Designing a minibinder against a Burkholderiales nucleotidyltransferase domain protein

The target was a nucleotidyltransferase domain protein from Burkholderiales. Its binding site was a mostly helical surface, where a hydrophobic patch lay among many acidic side chains.

Target sequence: MIYHPQEAEALRAEIAALAARMIAEDGADYSSAKQKAARQILGKQKVRGDYLPDNAEIEQQVREYNEIFFGDTQPARLQQLRELALELMEQLEEFQPYLVGSVLNGTAGEHSDIYLHLYPDNIKEVSIFLLNKDVQFDVGEGSRDDVEETLSFMYRREGVHLIVHDRDAIRRGGTKAAERADITALRRLLEQTASASDTESE

Starting 77-residue minibinder: QRRARERRQRRLMRRFRRMFRLLKERYPAEYAAALEDVGLDADRFDDFSFREYKRFAFALRRYISLAEFFRRWRQAQ

A model of the two together, with the target as the first chain:
Amino acid sequence: MIYHPQEAEALRAEIAALAARMIAEDGADYSSAKQKAARQILGKQKVRGDYLPDNAEIEQQVREYNEIFFGDTQPARLQQLRELALELMEQLEEFQPYLVGSVLNGTAGEHSDIYLHLYPDNIKEVSIFLLNKDVQFDVGEGSRDDVEETLSFMYRREGVHLIVHDRDAIRRGGTKAAERADITALRRLLEQTASASDTESE
Amino acid sequence: QRRARERRQRRLMRRFRRMFRLLKERYPAEYAAALEDVGLDADRFDDFSFREYKRFAFALRRYISLAEFFRRWRQAQ
């Protein structure tokens, strides 16, 4: 009943840490991990909004989890996924591909898939392209007004999800640069990661 | 590229040692129990491989909350 700010902060930290474990180890999505973690920490207690961590808090603890428990393998895994994403984006260049999600923001792990947003002139062009390449894929429905369909397939043993948008949605998206990367930006990111490694001699 | 990877790993190893020393001071019984669980010799602590520090970290998770673990990791920077 009585609000205790320091108790709420401690509970948020515990919930964020457990959610981060679920994301890093199991590939859980943020919403599901947050809900499950809150249920485990709070049990039958009333869930207050200020007990719930935001996604930025959880993402930071995913990074810490990766550093502690996967620090020897996660950087190489991330590099591998980014290189594979670039290879795919170059093949899909006519559809204006953008990389999003954990592979972009650096939190990708063992179970992470590659997510690309595409903006073709005609939505069917992407599925026709895949059919012409003899790619077996699954079709999902769009989950938002600007997402027409999701095409999912395996590429070199990695899960890939093409989120196909109407062409006009690329301008309406309003996505900040930090939330998506085109081919040029991903190349730059890969080059900067290589250079930063060479200069980290503190 | 190989030299840069080796430097990152050495920094990571030093951070592990600092974190575990902080945890030993605050949670000595838990620290000892986790070493026993994974069969690691406390006298070799400074010479543990990266794999041995990871095994120790995973074992210690049974005794210390993840939030406290992250707090000491940040403190060990």
């Amino acid at each position: 009943m009585i609000y205790h700010p320091q108790e709420a902060e401690a509970l948020r930290a515990e919930i964020a840490a457990l959610a981060a474990r679920m994301i890093a180890e199991d590939g859980a999505d943020y919403s599901s991990a947050k809900q499950k973690a809150a249920r485990q920490i709070l049990g039958k207690q009333k869930v207050r909004g200020d007990y719930l961590p935001d996604n930025a808090e959880i993402e930071q603890q995913v990074r810490e989890y990766n550093e502690i428990f996967f620090g020897d393998t996660q950087p190489a895994r991330l590099q591998q996924l980014r290189e594979l994403a670039l290879e795919l984006m170059e093949q899909l260049e006519e559809f204006q591909p953008y990389l999003v999600g954990s592979v972009l923001n650096g939190t990708a792990g063992e179970h992470s898939d590659i997510y690309l947003h595409l903006y073709p002139d005609n939505i069917k062009e992407v599925s026709i392209f895949l059919l012409n390449k003899d790619v077996q894929f699954d079709v999902g429905e769009g989950s938002r007004d600007d997402v027409e369909e999701t095409l999912s397939f395996m590429y070199r043993r990695e899960g890939v999800h093409l989120i196909v948008h109407d062409r006009d949605a690329i301008r309406r998206g309003g996505t900040k640069a930090a939330e998506r990367a085109d081919i040029t930006a991903l190349r730059r990111l890969l080059e900067q990661t290589a250079s930063a490694s060479d200069t980290e001699s503190e | 590229q190989r030299r840069a990877r080796e430097r990152r790993q050495r920094r990571l190893m030093r951070r592990f040692r600092r974190m575990f020393r902080l945890l030993k001071e605050r949670y000595p019984a838990e620290y000892a129990a986790a070493l026993e669980d994974v069969g690691l010799d406390a006298d070799r602590f400074d010479d543990f491989s990266f794999r041995e520090y990871k095994r120790f970290a995973f074992a210690l998770r049974r005794y210390i909350s993840l939030a406290e673990f992250f707090r000491r990791w940040r403190q060990a920077q």

All structures and outcomes described here were computed, and none was measured. Each trial was made on, and compared with, the template, meaning the best design up to that point.

In the starting model, binder helix 4 laid Leu66, Phe69, Phe70 and Trp73 across the patch formed by target Ala17, Tyr65, Ile68 and Phe69. Binder helix 3 covered target Phe69 and the loop after it, while helix 1 reached target Glu67, Ile68 and Ser197.

1. Arg7→His, Ser65→Phe and Phe70→Asn together were predicted to make recognition of the target deteriorate sharply. In the template, binder Arg7 in helix 1 only grazed the target, and the loop residue Ser65 hydrogen-bonded to target Glu14. Binder Phe70 sat against target Ala17, Gln61, Glu64, Tyr65 and Ile68. The variant could not be placed reliably, so no single mutation could be blamed from this trial, and all were dropped.

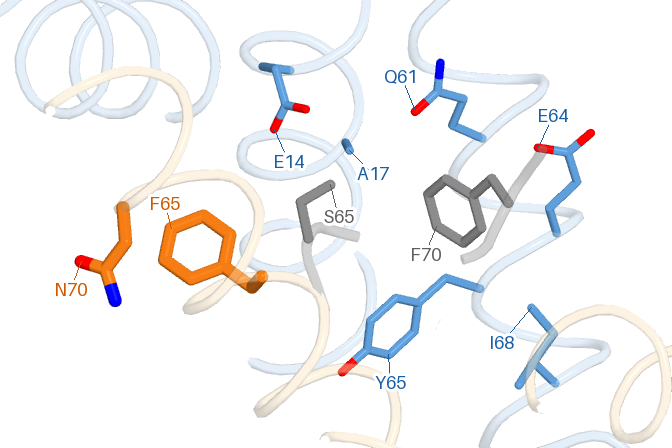
Binder Phe70→Asn and Ser65→Phe are overlaid on the template's pose, with old side chains gray, new ones orange, and target Glu14, Ala17, Gln61, Glu64, Tyr65 and Ile68 blue. Dashes in these pictures mark polar contacts in a single prediction; the description keeps to bonds found in a majority of the models.

2. Our model estimated that Phe70→Asn alone greatly diminished binding. The asparagine hydrogen-bonded to target Gln61 but gave up the ring's broad packing, and nearby binder Leu66 traded target Tyr65 for Leu18. A small polar amide apparently could not replace the buried hydrophobic surface, which may also explain the first trial. The template was kept.

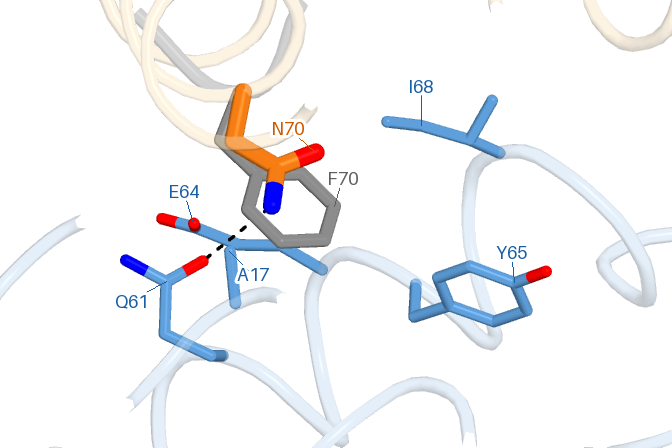
Binder Phe70→Asn is shown with target Ala17, Gln61, Glu64, Tyr65 and Ile68.

3. Lys54→Ala, Phe58→Trp and Arg74→Lys, set against the template, left the template with a large advantage in predicted binding. Binder Lys54 in helix 3 and Arg74 in helix 4 had formed salt bridges with target Asp72 and Glu64, respectively, and both disappeared. Binder Trp58 still lay against target Phe69 and also reached Glu25. The binder shifted, however, and lost contacts with target Ala13, Glu14 and Arg21. Lost charge pairing or the bulkier ring could have been responsible, and none of the mutations was retained.

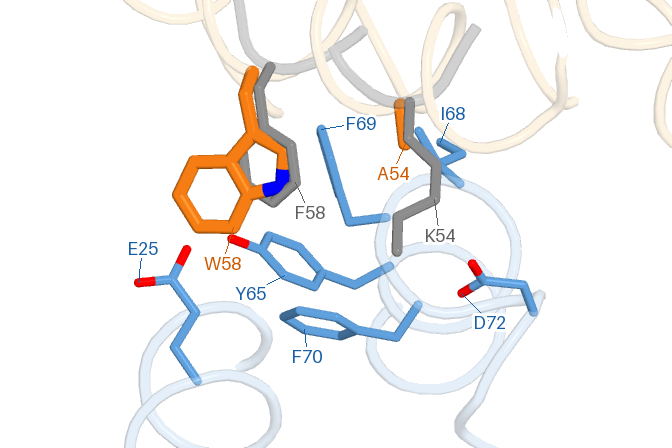
Binder Phe58→Trp and Lys54→Ala are shown with target Glu25, Tyr65, Ile68, Phe69, Phe70 and Asp72.

4. The binder with Arg7→Tyr was predicted to be a hit comparable to the template. The arginine had only brushed target Thr199 and Glu200, whereas the tyrosine rested on Glu200 and Glu202. Elsewhere, binder Phe69 lost its contact with target Ile68. Packing against the very end of the target chain seemed to offer little, and Arg7 stayed.

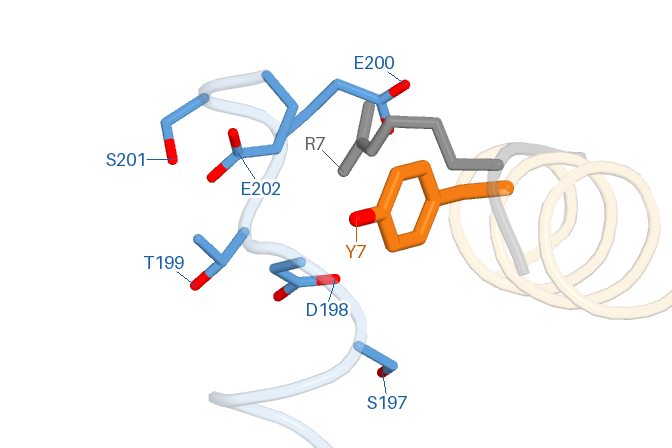
Binder Arg7→Tyr is shown beside target Ser197 through Glu202.

5. With Arg11→Val, recognition was expected to continue essentially unaltered. Binder Arg11 in helix 1 had made only glancing contact with target Glu200, and the valine found no lasting partner. The position probably lay too far out to matter much, and the template was unchanged.

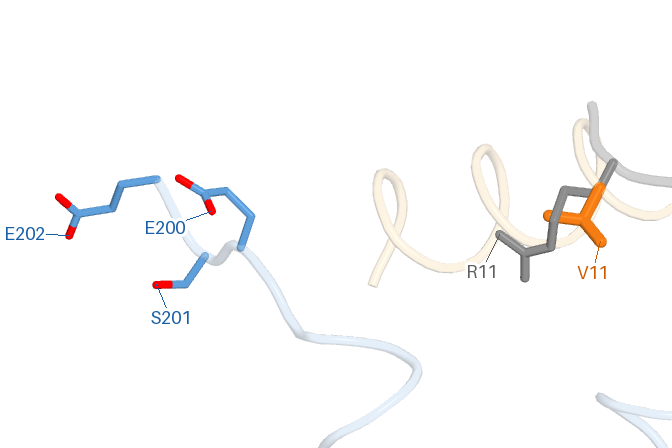
Binder Arg11→Val is shown with target Glu200, Ser201 and Glu202.

6. Our model estimated that Leu66→Val severely diminished binding. At the start of binder helix 4, the leucine had fitted against target Ala17, Arg21, Tyr65 and Phe69. With valine, no dependable binding arrangement emerged. Valine is also hydrophobic, but it is shorter and branches at the β-carbon, next to the backbone, so it may have lacked reach or suited the helix less well. Leu66 was kept.

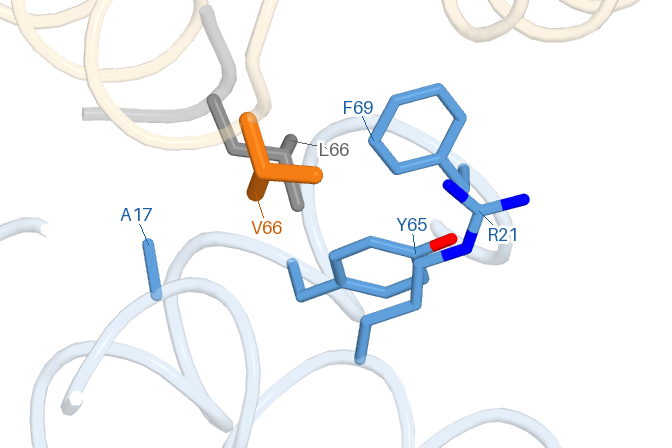
Binder Leu66→Val is shown with target Ala17, Arg21, Tyr65 and Phe69.

7. For Gln1→Tyr, Leu66→Thr and Ala67→Trp versus the template, predicted binding heavily favored the template. Binder Gln1 had scarcely met target Asp198, but Leu66 had occupied the hydrophobic patch and Ala67 had sat against target Ala13 and Glu14. The variant's placement was uncertain, and it was set aside. Threonine shares valine's short, branched shape, and tryptophan may have crowded the target helix, though their effects were not separated.

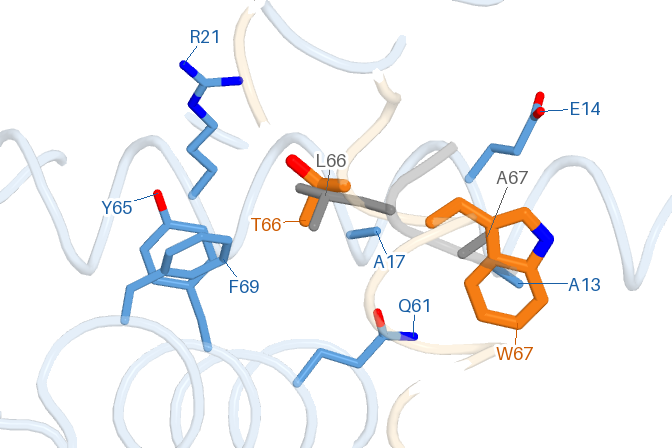
Binder Leu66→Thr and Ala67→Trp are shown with target Ala13, Glu14, Ala17, Arg21, Gln61, Tyr65 and Phe69.

8. The binder with Arg8→His, Phe70→Glu and Arg74→Glu was modelled as a far weaker hit than the template. Binder Arg8 had only skimmed target Ser197, while Phe70 had packed broadly and Arg74 had paired with target Glu64. The variant gave no trustworthy pose and was discarded. Placing carboxylates near target Glu64 plausibly added charge repulsion to the cost of losing the ring.

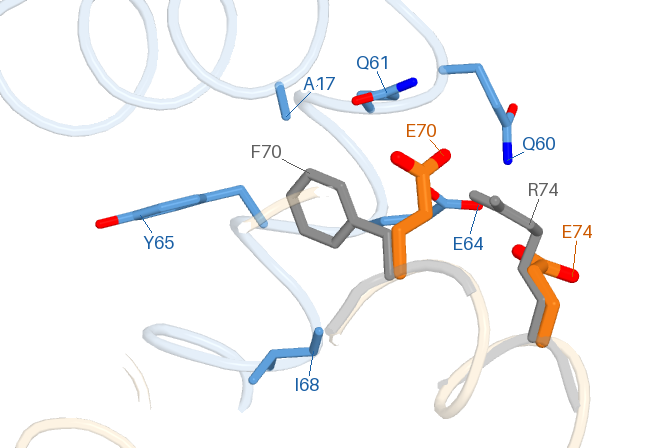
Binder Phe70→Glu and Arg74→Glu are overlaid on the template's pose, with target Ala17, Gln60, Gln61, Glu64, Tyr65 and Ile68.

9. With Leu66→Ile, recognition was predicted to deteriorate. The isoleucine still met target Ala17, Arg21 and Tyr65 but no longer reached target Phe69. Because leucine and isoleucine are isomers, the result suggested that shape mattered here as well as hydrophobicity. The penalty was milder than with the smaller valine, but the template kept its leucine.

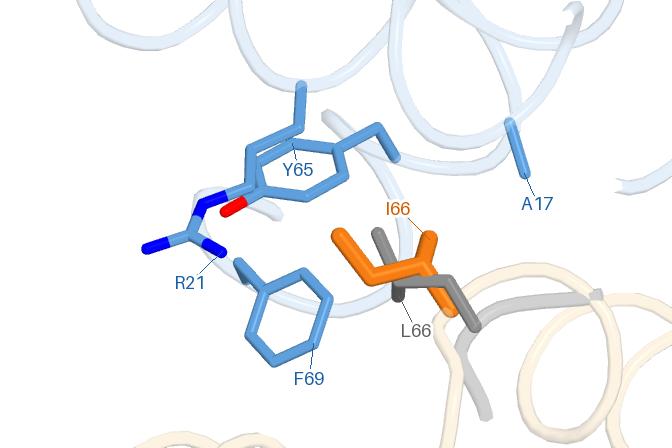
Binder Leu66→Ile is shown with target Ala17, Arg21, Tyr65 and Phe69.

10. Our model estimated that Ala67→Lys diminished binding. The alanine's packing against target Ala13 and Glu14 gave way to faint contacts with Ala10, Ala13, Glu14 and Ala17, and binder Ser65 lost its hydrogen bond to target Glu14. Although a lysine near a glutamate looks attractive, no salt bridge formed. A small residue probably let the helices approach more closely, and Ala67 stayed.

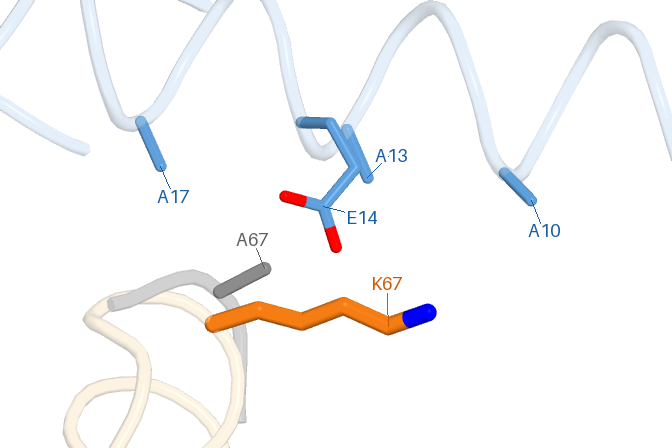
Binder Ala67→Lys is shown with target Ala10, Ala13, Glu14 and Ala17.

11. When Phe58→Tyr, Leu66→Lys and Ala67→Glu were compared with the template, the advantage in computed binding went to the template. The binder adopted a different pose. Its Lys66 touched target Phe69 and formed a salt bridge with Glu25, while its Glu67 paired with target Arg21. Binder residue 58 left target Phe69 and hydrogen-bonded to the backbone of target Glu67, Gly71 and Asp72. These polar contacts apparently did not repay the loss of the original helix 4 packing, and the variant was not carried forward.

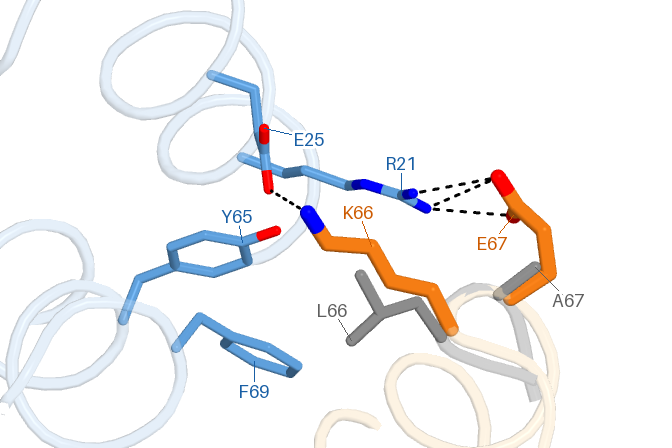
Binder Leu66→Lys and Ala67→Glu are shown with target Arg21, Glu25, Tyr65 and Phe69, with the old binder overlaid on the new pose.

12. The binder with Trp73→Tyr was a predicted hit of about the template's strength. Like the tryptophan, the tyrosine lay along target Glu64, Glu67 and Ile68 and hydrogen-bonded to Glu67. Binder Arg8, Phe16 and Lys54 gained contacts, while binder Phe69 lost target Ile68. Either aromatic side chain, each carrying a hydrogen-bond donor, seemed able to fill this role. Trp73 remained.

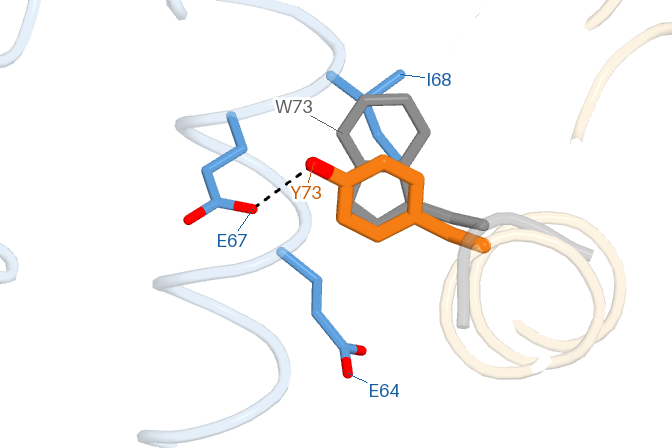
Binder Trp73→Tyr is shown with target Glu64, Glu67 and Ile68.

13. With Arg61→Leu, recognition was predicted to improve. In binder helix 3, Arg61 had formed a salt bridge with target Glu25, hydrogen-bonded to Tyr65 and leaned on Phe69, but it had also sat close to the positive target Arg21. Leucine kept only the packing. Meanwhile, binder Lys54 left target Asp72 to rest on target Phe69 and hydrogen-bond to its backbone. Relief from charge repulsion, and a lower cost of shedding water, probably outweighed the lost polar bonds. This variant became the template.

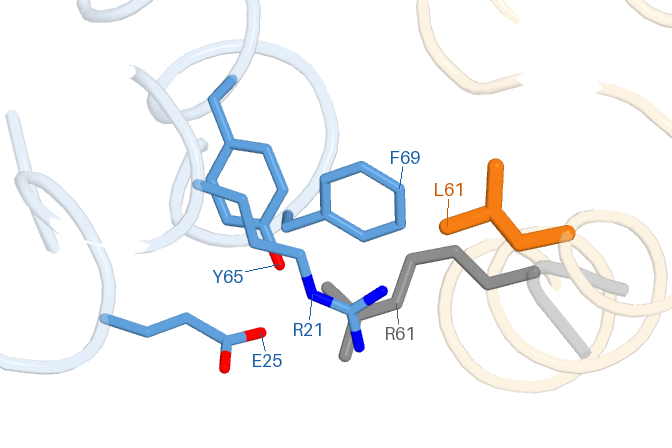
Binder Arg61→Leu is shown with target Arg21, Glu25, Tyr65 and Phe69.

14. Our model estimated that Ala4→Thr, Phe58→Tyr and Phe70→Leu together boosted binding. Binder Thr4 in helix 1 added a hydrogen bond to the existing contact with target Ser197. Binder Tyr58 stayed on target Phe69 and gained a hydrogen bond to Glu25. Binder Leu70 held target Ala17, Gln61 and Glu64 but released Tyr65 and Ile68, while binder Phe50 picked up target Ile68. Position 70 thus seemed to tolerate a hydrophobic side chain without a ring, although no one mutation could be credited with the gain. All three joined Leu61 in the template.

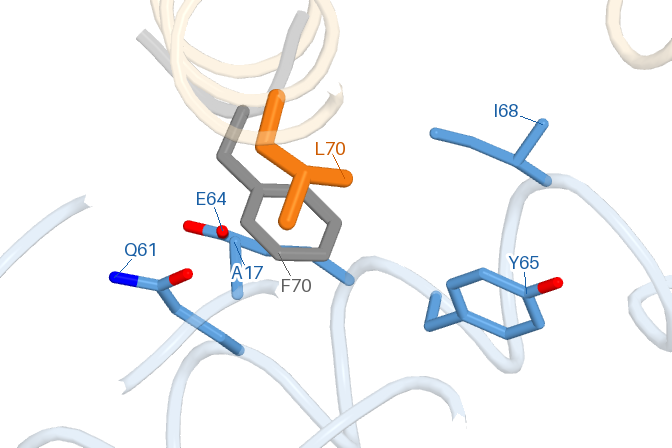
Binder Phe70→Leu is shown with target Ala17, Gln61, Glu64, Tyr65 and Ile68.

15. Tyr58→Phe versus the template was roughly a tie in predicted binding. Removing the hydroxyl erased the hydrogen bond to target Glu25 but left the ring on target Phe69. That bond therefore seemed to add little, and the preceding gain more likely came from binder Thr4, Leu70 or both. The template kept Tyr58.

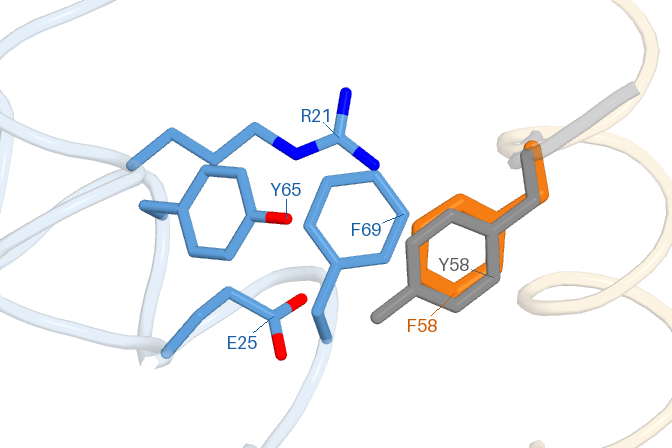
Binder Tyr58→Phe is shown with target Arg21, Glu25, Tyr65 and Phe69.

The best design overall came from trial 14 and carried Ala4→Thr, Phe58→Tyr, Arg61→Leu and Phe70→Leu. Its interface was modelled with confidence, and its predicted binding ranked far above that of the start.

Final sequence: QRRTRERRQRRLMRRFRRMFRLLKERYPAEYAAALEDVGLDADRFDDFSFREYKRFAYALLRYISLAEFLRRWRQAQ

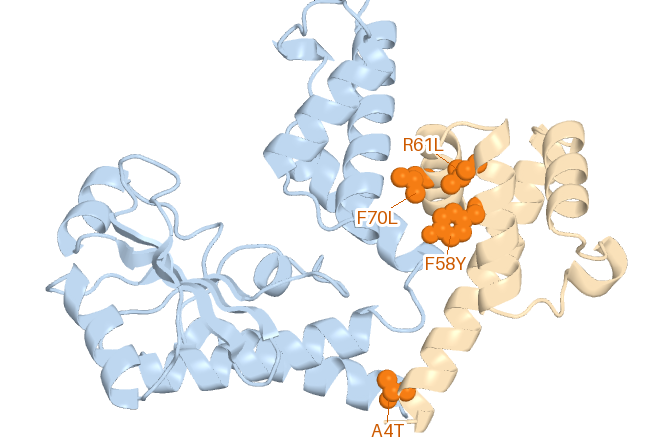
The whole final complex is shown with the target pale blue, the binder pale orange, and the side chains that differ from the start as orange spheres.

Taken together, the predictions favored a binder whose helix 4 fitted closely onto the target's hydrophobic patch, with leucine at binder position 66, a small alanine at 67, and leucine or phenylalanine at 70. Tryptophan or tyrosine served at 73. In helix 3, they favored phenylalanine or tyrosine at 58 and leucine over arginine at 61, both resting on target Phe69. Binder Arg15, Ser65 and Arg74 kept polar links to target Glu67, Glu14 and Glu64, respectively, though none was tested alone. Single mutations at binder positions 7 and 11 made little difference.

The predictions argued against β-branched residues at binder position 66, long or bulky ones at 67, polar ones at 70, and a positive charge beside target Arg21. Even on this acidic surface, they favored well-fitted nonpolar packing over hydrogen bonds or salt bridges gained at its expense.